# Side-chain swaps in a nanobody designed against a YCII-related protein

The starting design was a 124-residue nanobody (VHH) that met its target, a bacterial YCII-related domain-containing protein, mainly through CDR2, with help from CDR3. All structures and effects described here came from comparing computed models of the complex, and none was measured.

Target sequence: MAVNRKPTTVAASGLTKDEDVKEYVCLLTPVRETFLDDATDEENRIVEEHFRYLEDLLAKGRLILAGRCLDGPPGIVVFEAESADAAEGIMNNDPAVKAGIFRAEVHPYRVALLRSG

Starting nanobody: QVQLVESGGGLVQPGGSLRLSCAASGFTIDDYSMAWFRQAPGKEREGVSWLNGVFGLKTYVDSVKDRFTISRHNANNTVYLQMNMLKPEDTAIYYCAAGNPPGLSRGADAFDYWGQGTQVTVSS

Predicted structure:
Amino acid sequence: MAVNRKPTTVAASGLTKDEDVKEYVCLLTPVRETFLDDATDEENRIVEEHFRYLEDLLAKGRLILAGRCLDGPPGIVVFEAESADAAEGIMNNDPAVKAGIFRAEVHPYRVALLRSG
Amino acid sequence: QVQLVESGGGLVQPGGSLRLSCAASGFTIDDYSMAWFRQAPGKEREGVSWLNGVFGLKTYVDSVKDRFTISRHNANNTVYLQMNMLKPEDTAIYYCAAGNPPGLSRGADAFDYWGQGTQVTVSS
Repeated sequence: MAVNRKPTTVAASGLTKDEDVKEYVCLLTPVRETFLDDATDEENRIVEEHFRYLEDLLAKGRLILAGRCLDGPPGIVVFEAESADAAEGIMNNDPAVKAGIFRAEVHPYRVALLRSG
Repeated sequence: QVQLVESGGGLVQPGGSLRLSCAASGFTIDDYSMAWFRQAPGKEREGVSWLNGVFGLKTYVDSVKDRFTISRHNANNTVYLQMNMLKPEDTAIYYCAAGNPPGLSRGADAFDYWGQGTQVTVSS
């Protein structure tokens, strides 16, 4: 019965487990080690564009949350997308990612608990 | 009540250093964008350095780059401005400012709370 633990893709319906993933997390890390300490005016402007990009995702109902660790490392962006490829596309279009200011690491994700509000 | 109190100003010769302190009470500085502004006689108040509350990003006006460093010390709820290689052009009253909610704007109108200022005079 071990073969039955992994369901077969139903070709007629087109539904697959991978196509059912709708939630993703992106870890955003500055590429430059000292970025937070010595950002240029241009880098600051691009980070402002990045913030606006996420505000737009929030307005469209795609963003679940965004934040950052206060002790340094990554920013966290939790959002919905139609597929892994679409999720990568959404983060690759982020102005700070496009400009090489942030490195993006995207993963399939499950929001298990979320405070109502 | 929200209060910002600056200290550490004074008279210094060109090339000297000063460290300004901005002690905050009534709020936690981590939740706010913090900034230093200055106003020289006969001039408009101008931004000097910012600590962005959203990203923790430090920025500086070009004229003080590589000479001034903004920092924070969360345990005593204080923001600092280390000023090195001071020039006569740095002579001004220096103001600490805080903005809530944290914003990306660096203009004075983005900041709701202001200290009373501390005088820095750079003179030979």

Residues are numbered sequentially along each chain, without an antibody numbering scheme. In CDR2, Phe55 rested on the target's helical Val47, His50 and Phe51, while Leu57 lay against target Phe35, Leu36, Ala39 and Asn44. Binder Val54 touched target Phe51 and made a backbone hydrogen bond to Arg68, on a strand. Binder Lys58 bonded backbone to backbone with target Leu36 and formed a salt bridge with Asp37, and binder Thr59 touched Ala39 and Asn44. From CDR3, Leu104 leaned on target Glu48, and Arg106 paired with target Asp41.

Each variant was built on the current lead, the best design so far, and compared with it.

## L57W

With L57W, predicted affinity for the target worsened sharply. Leucine had fitted against target Phe35, Leu36, Ala39 and Asn44, but with tryptophan the nanobody could not be placed reliably. The double ring may have been too bulky for this site.

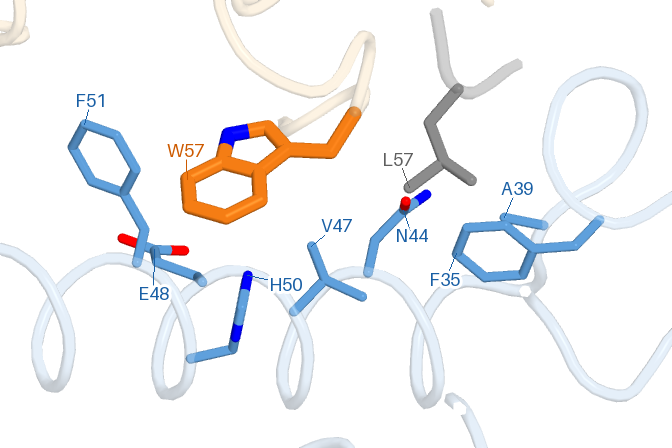
L57W near target Phe35, Ala39, Asn44, Val47 and Phe51, with the old side chain gray, the new one orange and target residues blue. Throughout, dashed lines are the polar contacts of just the one model drawn; the text follows the consensus of the predictions, so the two can differ.

## L57G

The L57G variant was predicted to bind much more loosely. It too lacked a dependable pose. Glycine removed the side chain that had reached those four target residues, presumably leaving a gap and a more flexible loop.

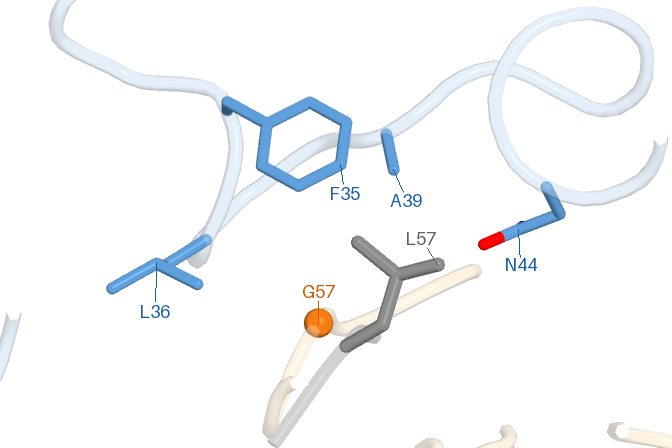
L57G beside target Phe35, Leu36, Ala39 and Asn44.

## F55Q

The modelled affinity of the F55Q variant came out far behind the current lead. The phenyl ring had covered target Val47, His50 and Phe51, and without it the model settled on no convincing arrangement. A flexible, polar amide was probably a poor partner for this largely nonpolar patch.

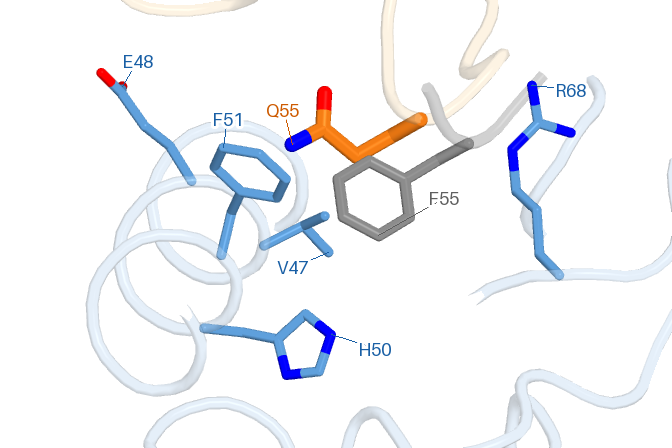
F55Q with target Val47, Glu48, His50, Phe51 and Arg68.

## L57Y

After L57Y, predicted binding improved. Tyrosine kept all of leucine's partners, extended to target Val47 and hydrogen-bonded to Asn44. Binder Arg106 also came to rest on Asn44, while Thr59 lost touch with it. A single ring with a polar tip seemed to suit a site offering both nonpolar surface and an amide. This variant became the current lead.

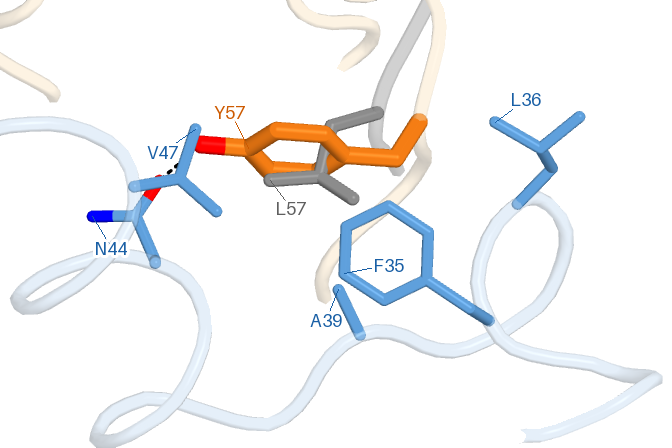
L57Y among target Phe35, Leu36, Ala39, Asn44 and Val47.

## G53N

With G53N, affinity was expected to stay about where it was. Glycine had only grazed target Arg68, whereas asparagine made a backbone hydrogen bond to it. The extra bond brought no evident benefit, and the swap was not kept.

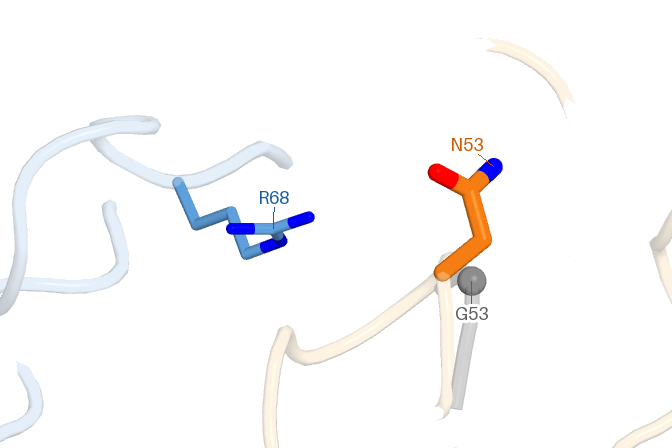
G53N next to target Arg68.

## Y57A

Y57A brought a large drop in computed affinity. The pose became uncertain, as it had with glycine. A methyl group could probably neither span the surface from target Phe35 to Val47 nor replace the hydrogen bond to Asn44.

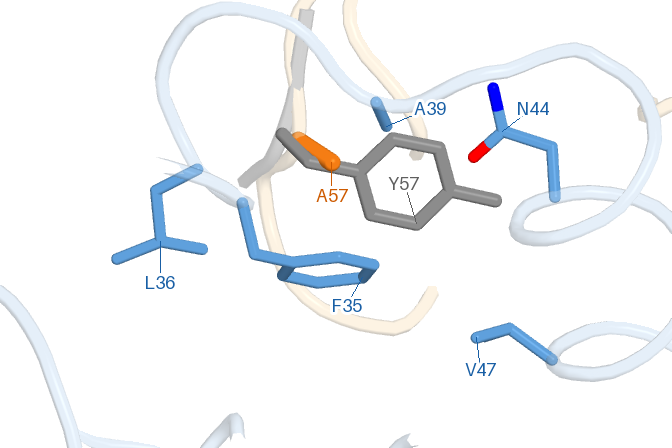
Y57A with target Phe35, Leu36, Ala39, Asn44 and Val47.

## S105D

The S105D variant was predicted to bind more tightly. Serine, in CDR3, had just brushed target Glu48, and aspartate made no consistent contact with the target, so the contacts did not explain the gain. The swap joined Tyr57 in the current lead.

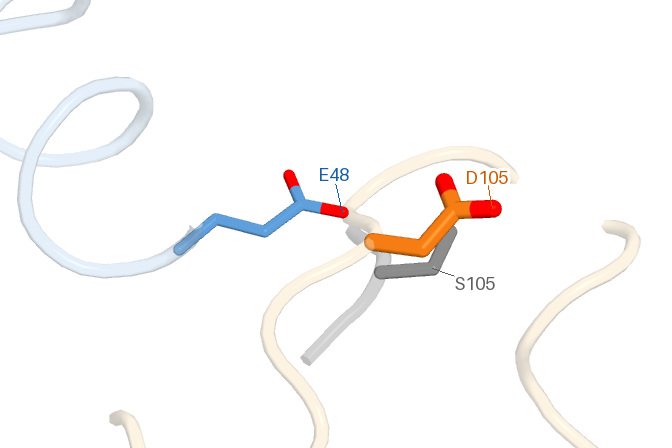
S105D near target Glu48.

## V54Q

Set against the current lead, V54Q came out behind in predicted affinity. By this stage Val54 contributed only its backbone hydrogen bond to target Arg68. Glutamine kept that bond and added contact with Phe51, so no lost contact accounted for the decline. The loop may have preferred a branched, nonpolar residue here.

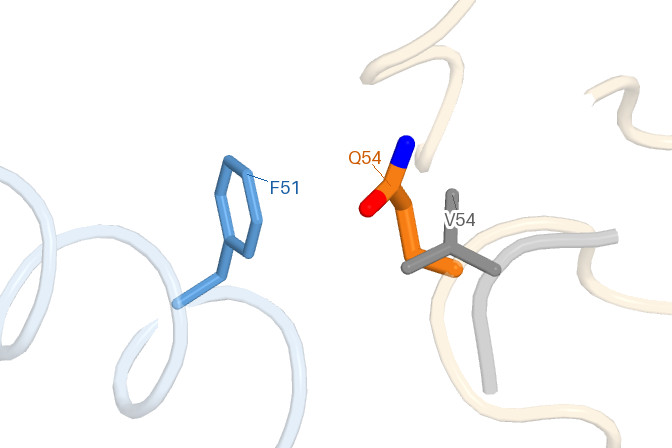
V54Q beside target Phe51.

## Y57H

Modelled binding after Y57H was greatly reduced. Histidine still touched target Phe35, Leu36 and Ala39 and still hydrogen-bonded to Asn44, but it no longer packed against Asn44 or Val47. Binder Thr59 regained its contact with Asn44. The hydrogen bond was apparently not enough when it came from a smaller, more polar ring.

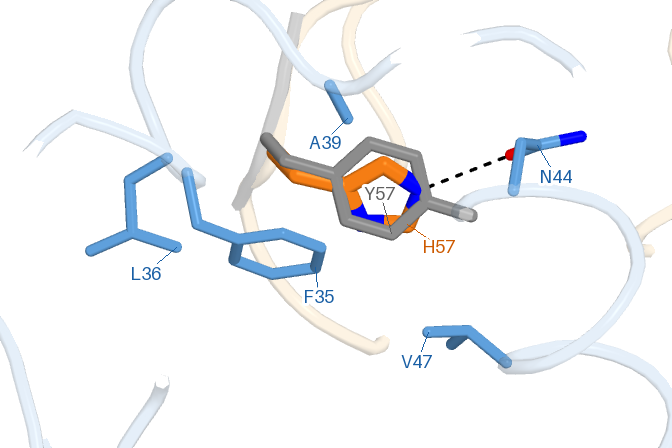
Y57H among target Phe35, Leu36, Ala39, Asn44 and Val47.

## F55N

On introducing F55N, affinity was expected to fall steeply. As with glutamine, no trustworthy pose emerged. The two amides together suggested that target Val47, His50 and Phe51 needed a broad nonpolar face against them.

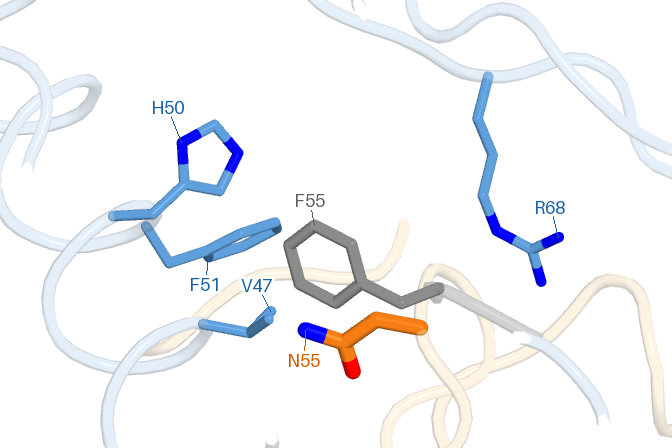
F55N with target Val47, His50, Phe51 and Arg68.

## T59Y

With T59Y, predicted affinity worsened markedly. Threonine had sat against target Ala39. Tyrosine instead lay on Thr40 and Asp41 and hydrogen-bonded to the latter. Despite these new contacts, the large ring may have fitted poorly by this target loop, or crowded the acid that binder Arg106 relied on.

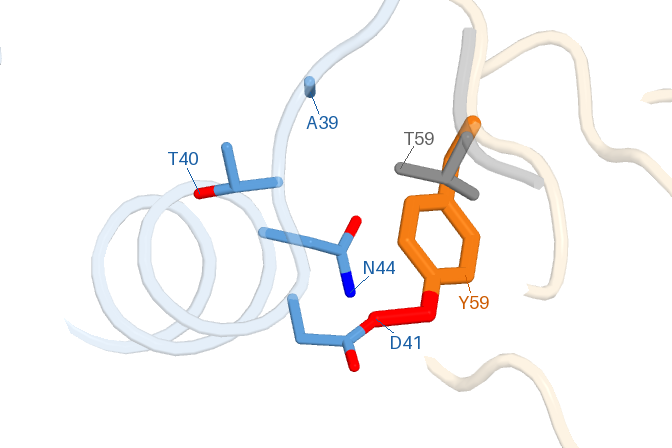
T59Y near target Ala39, Thr40, Asp41 and Asn44.

## R106K

The R106K variant was modelled as binding more loosely. Lysine preserved the salt bridge to target Asp41 but gave up the contact with Asn44. The binder's framework Asp62 also ceased to sit near the like-charged Asp41, without rescuing the variant. Arginine's flat guanidinium group probably supplied useful packing as well as charge.

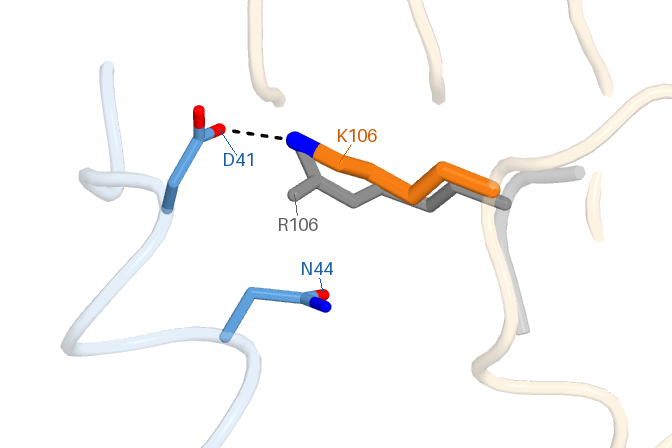
R106K facing target Asp41 and Asn44.

## G56H

The computed affinity of G56H fell far short of the current lead. Glycine had made only glancing contact with target Leu36 and Arg68, while histidine lay against Arg68 and hydrogen-bonded to it. Those gains did not explain the result. Glycine can adopt backbone angles that other residues resist, which may have helped to position its neighbors Phe55 and Tyr57.

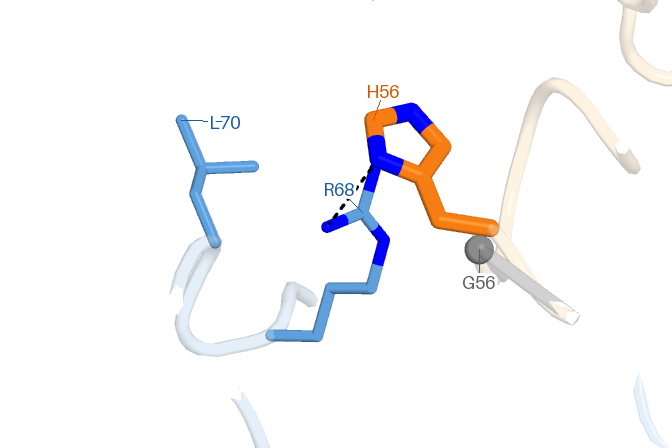
G56H near target Arg68 and Leu70.

## L104F

After L104F, predicted binding improved substantially. In the current lead, Leu104 had touched target Glu48 and Phe51 and made a backbone hydrogen bond to Asn44. Phenylalanine retained all three interactions and also reached Val47. Its ring likely covered more of the helix face already used by binder Phe55 and Tyr57. The swap was carried forward with Tyr57 and Asp105.

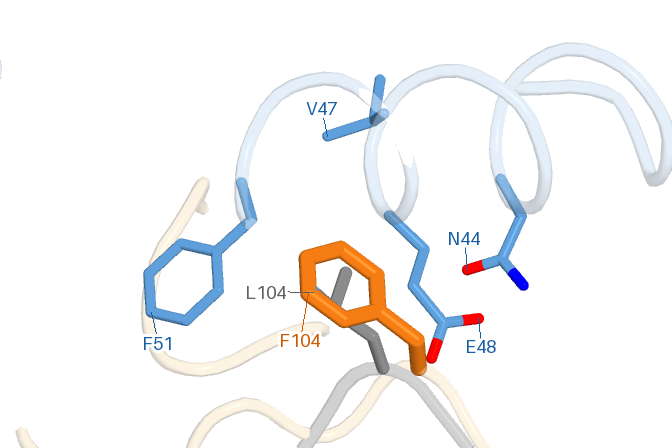
L104F against target Asn44, Val47, Glu48 and Phe51.

## F104Y

With F104Y, affinity was expected to decrease considerably. Tyrosine kept the backbone bond to target Asn44 and the contacts with Glu48 and Phe51 but lost Val47, while binder Val54 touched Phe51 again. The added hydroxyl found no hydrogen-bonding partner on the target and may have pushed the ring out of place.

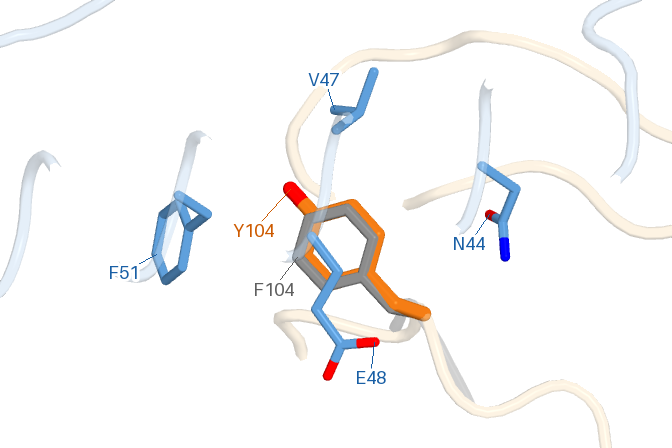
F104Y against target Asn44, Val47, Glu48 and Phe51.

## Y57L

Y57L, a return to the starting residue, lowered predicted affinity. Leucine held on to target Phe35, Leu36 and Ala39 but lost Val47 and both the packing and the hydrogen bond at Asn44. Tyrosine's advantage thus persisted alongside the CDR3 swaps.

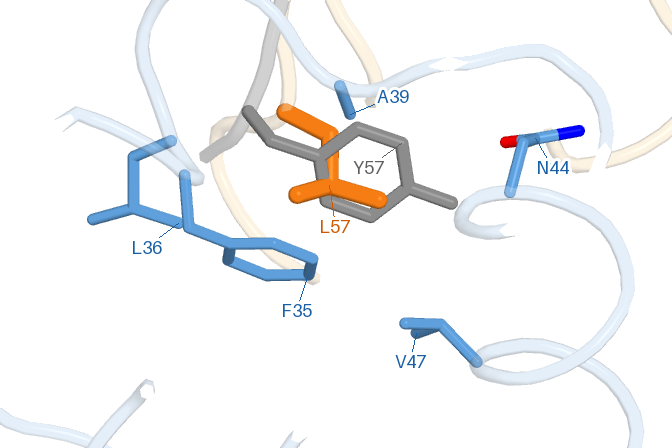
Y57L among target Phe35, Leu36, Ala39, Asn44 and Val47.

## V54I

The V54I variant was predicted to bind about as well as the current lead. Isoleucine kept the backbone hydrogen bond to target Arg68 and added no contact, consistent with tolerance for branched, nonpolar side chains here. Valine was retained.

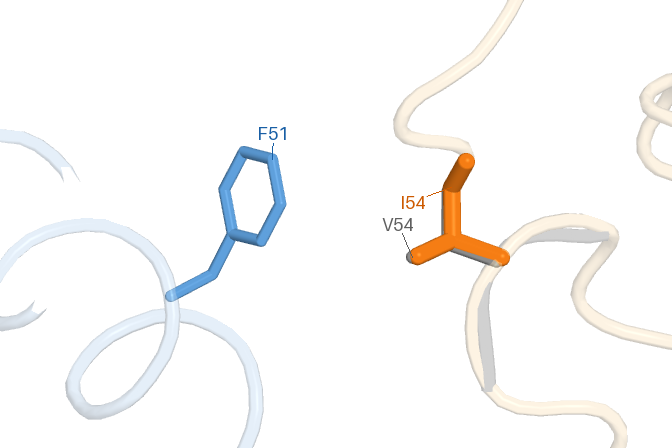
V54I beside target Phe51.

## The resulting design

The best design combined L57Y, S105D and L104F. It had a confidently modelled interface and was predicted to bind far better than the starting nanobody.

Final nanobody: QVQLVESGGGLVQPGGSLRLSCAASGFTIDDYSMAWFRQAPGKEREGVSWLNGVFGYKTYVDSVKDRFTISRHNANNTVYLQMNMLKPEDTAIYYCAAGNPPGFDRGADAFDYWGQGTQVTVSS

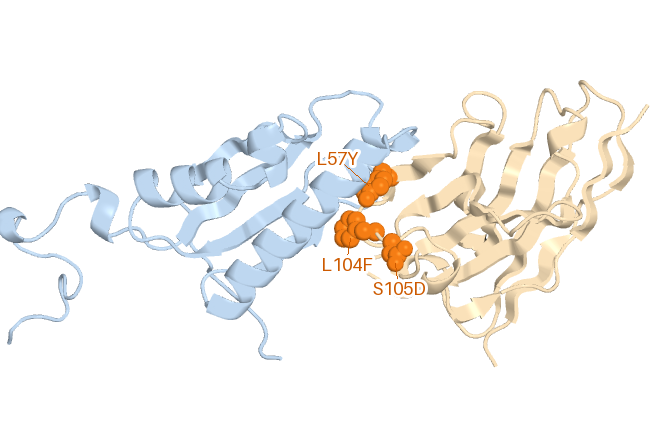
The whole final complex, with the target pale blue, the binder pale orange and side chains that differ from the start as orange spheres.

## What the target favored

The predictions favored three aromatic binder residues converging on target Val47. Phe55 also covered His50 and Phe51, Tyr57 stretched across Phe35, Leu36 and Ala39 and hydrogen-bonded to Asn44, and Phe104 lay on Glu48 and Phe51. The rings were not interchangeable: position 57 did best with tyrosine, whereas position 104 did best without the hydroxyl.

Around this core, the models preferred arginine at binder position 106 to engage target Asp41 and Asn44, glycine at 56, the compact threonine at 59, and valine or isoleucine at 54. Aspartate at 105 helped for reasons the contacts did not reveal. Binder Lys58, which was never varied, made backbone bonds to target Leu36 and Ala39 in the final design.

The predictions argued against amides at binder position 55, glutamine at 54, tiny residues, histidine or tryptophan at 57, and rings at 56 or 59. New hydrogen bonds to target Arg68 or Asp41 brought no predicted gain, while both swaps that added packing on Val47 did.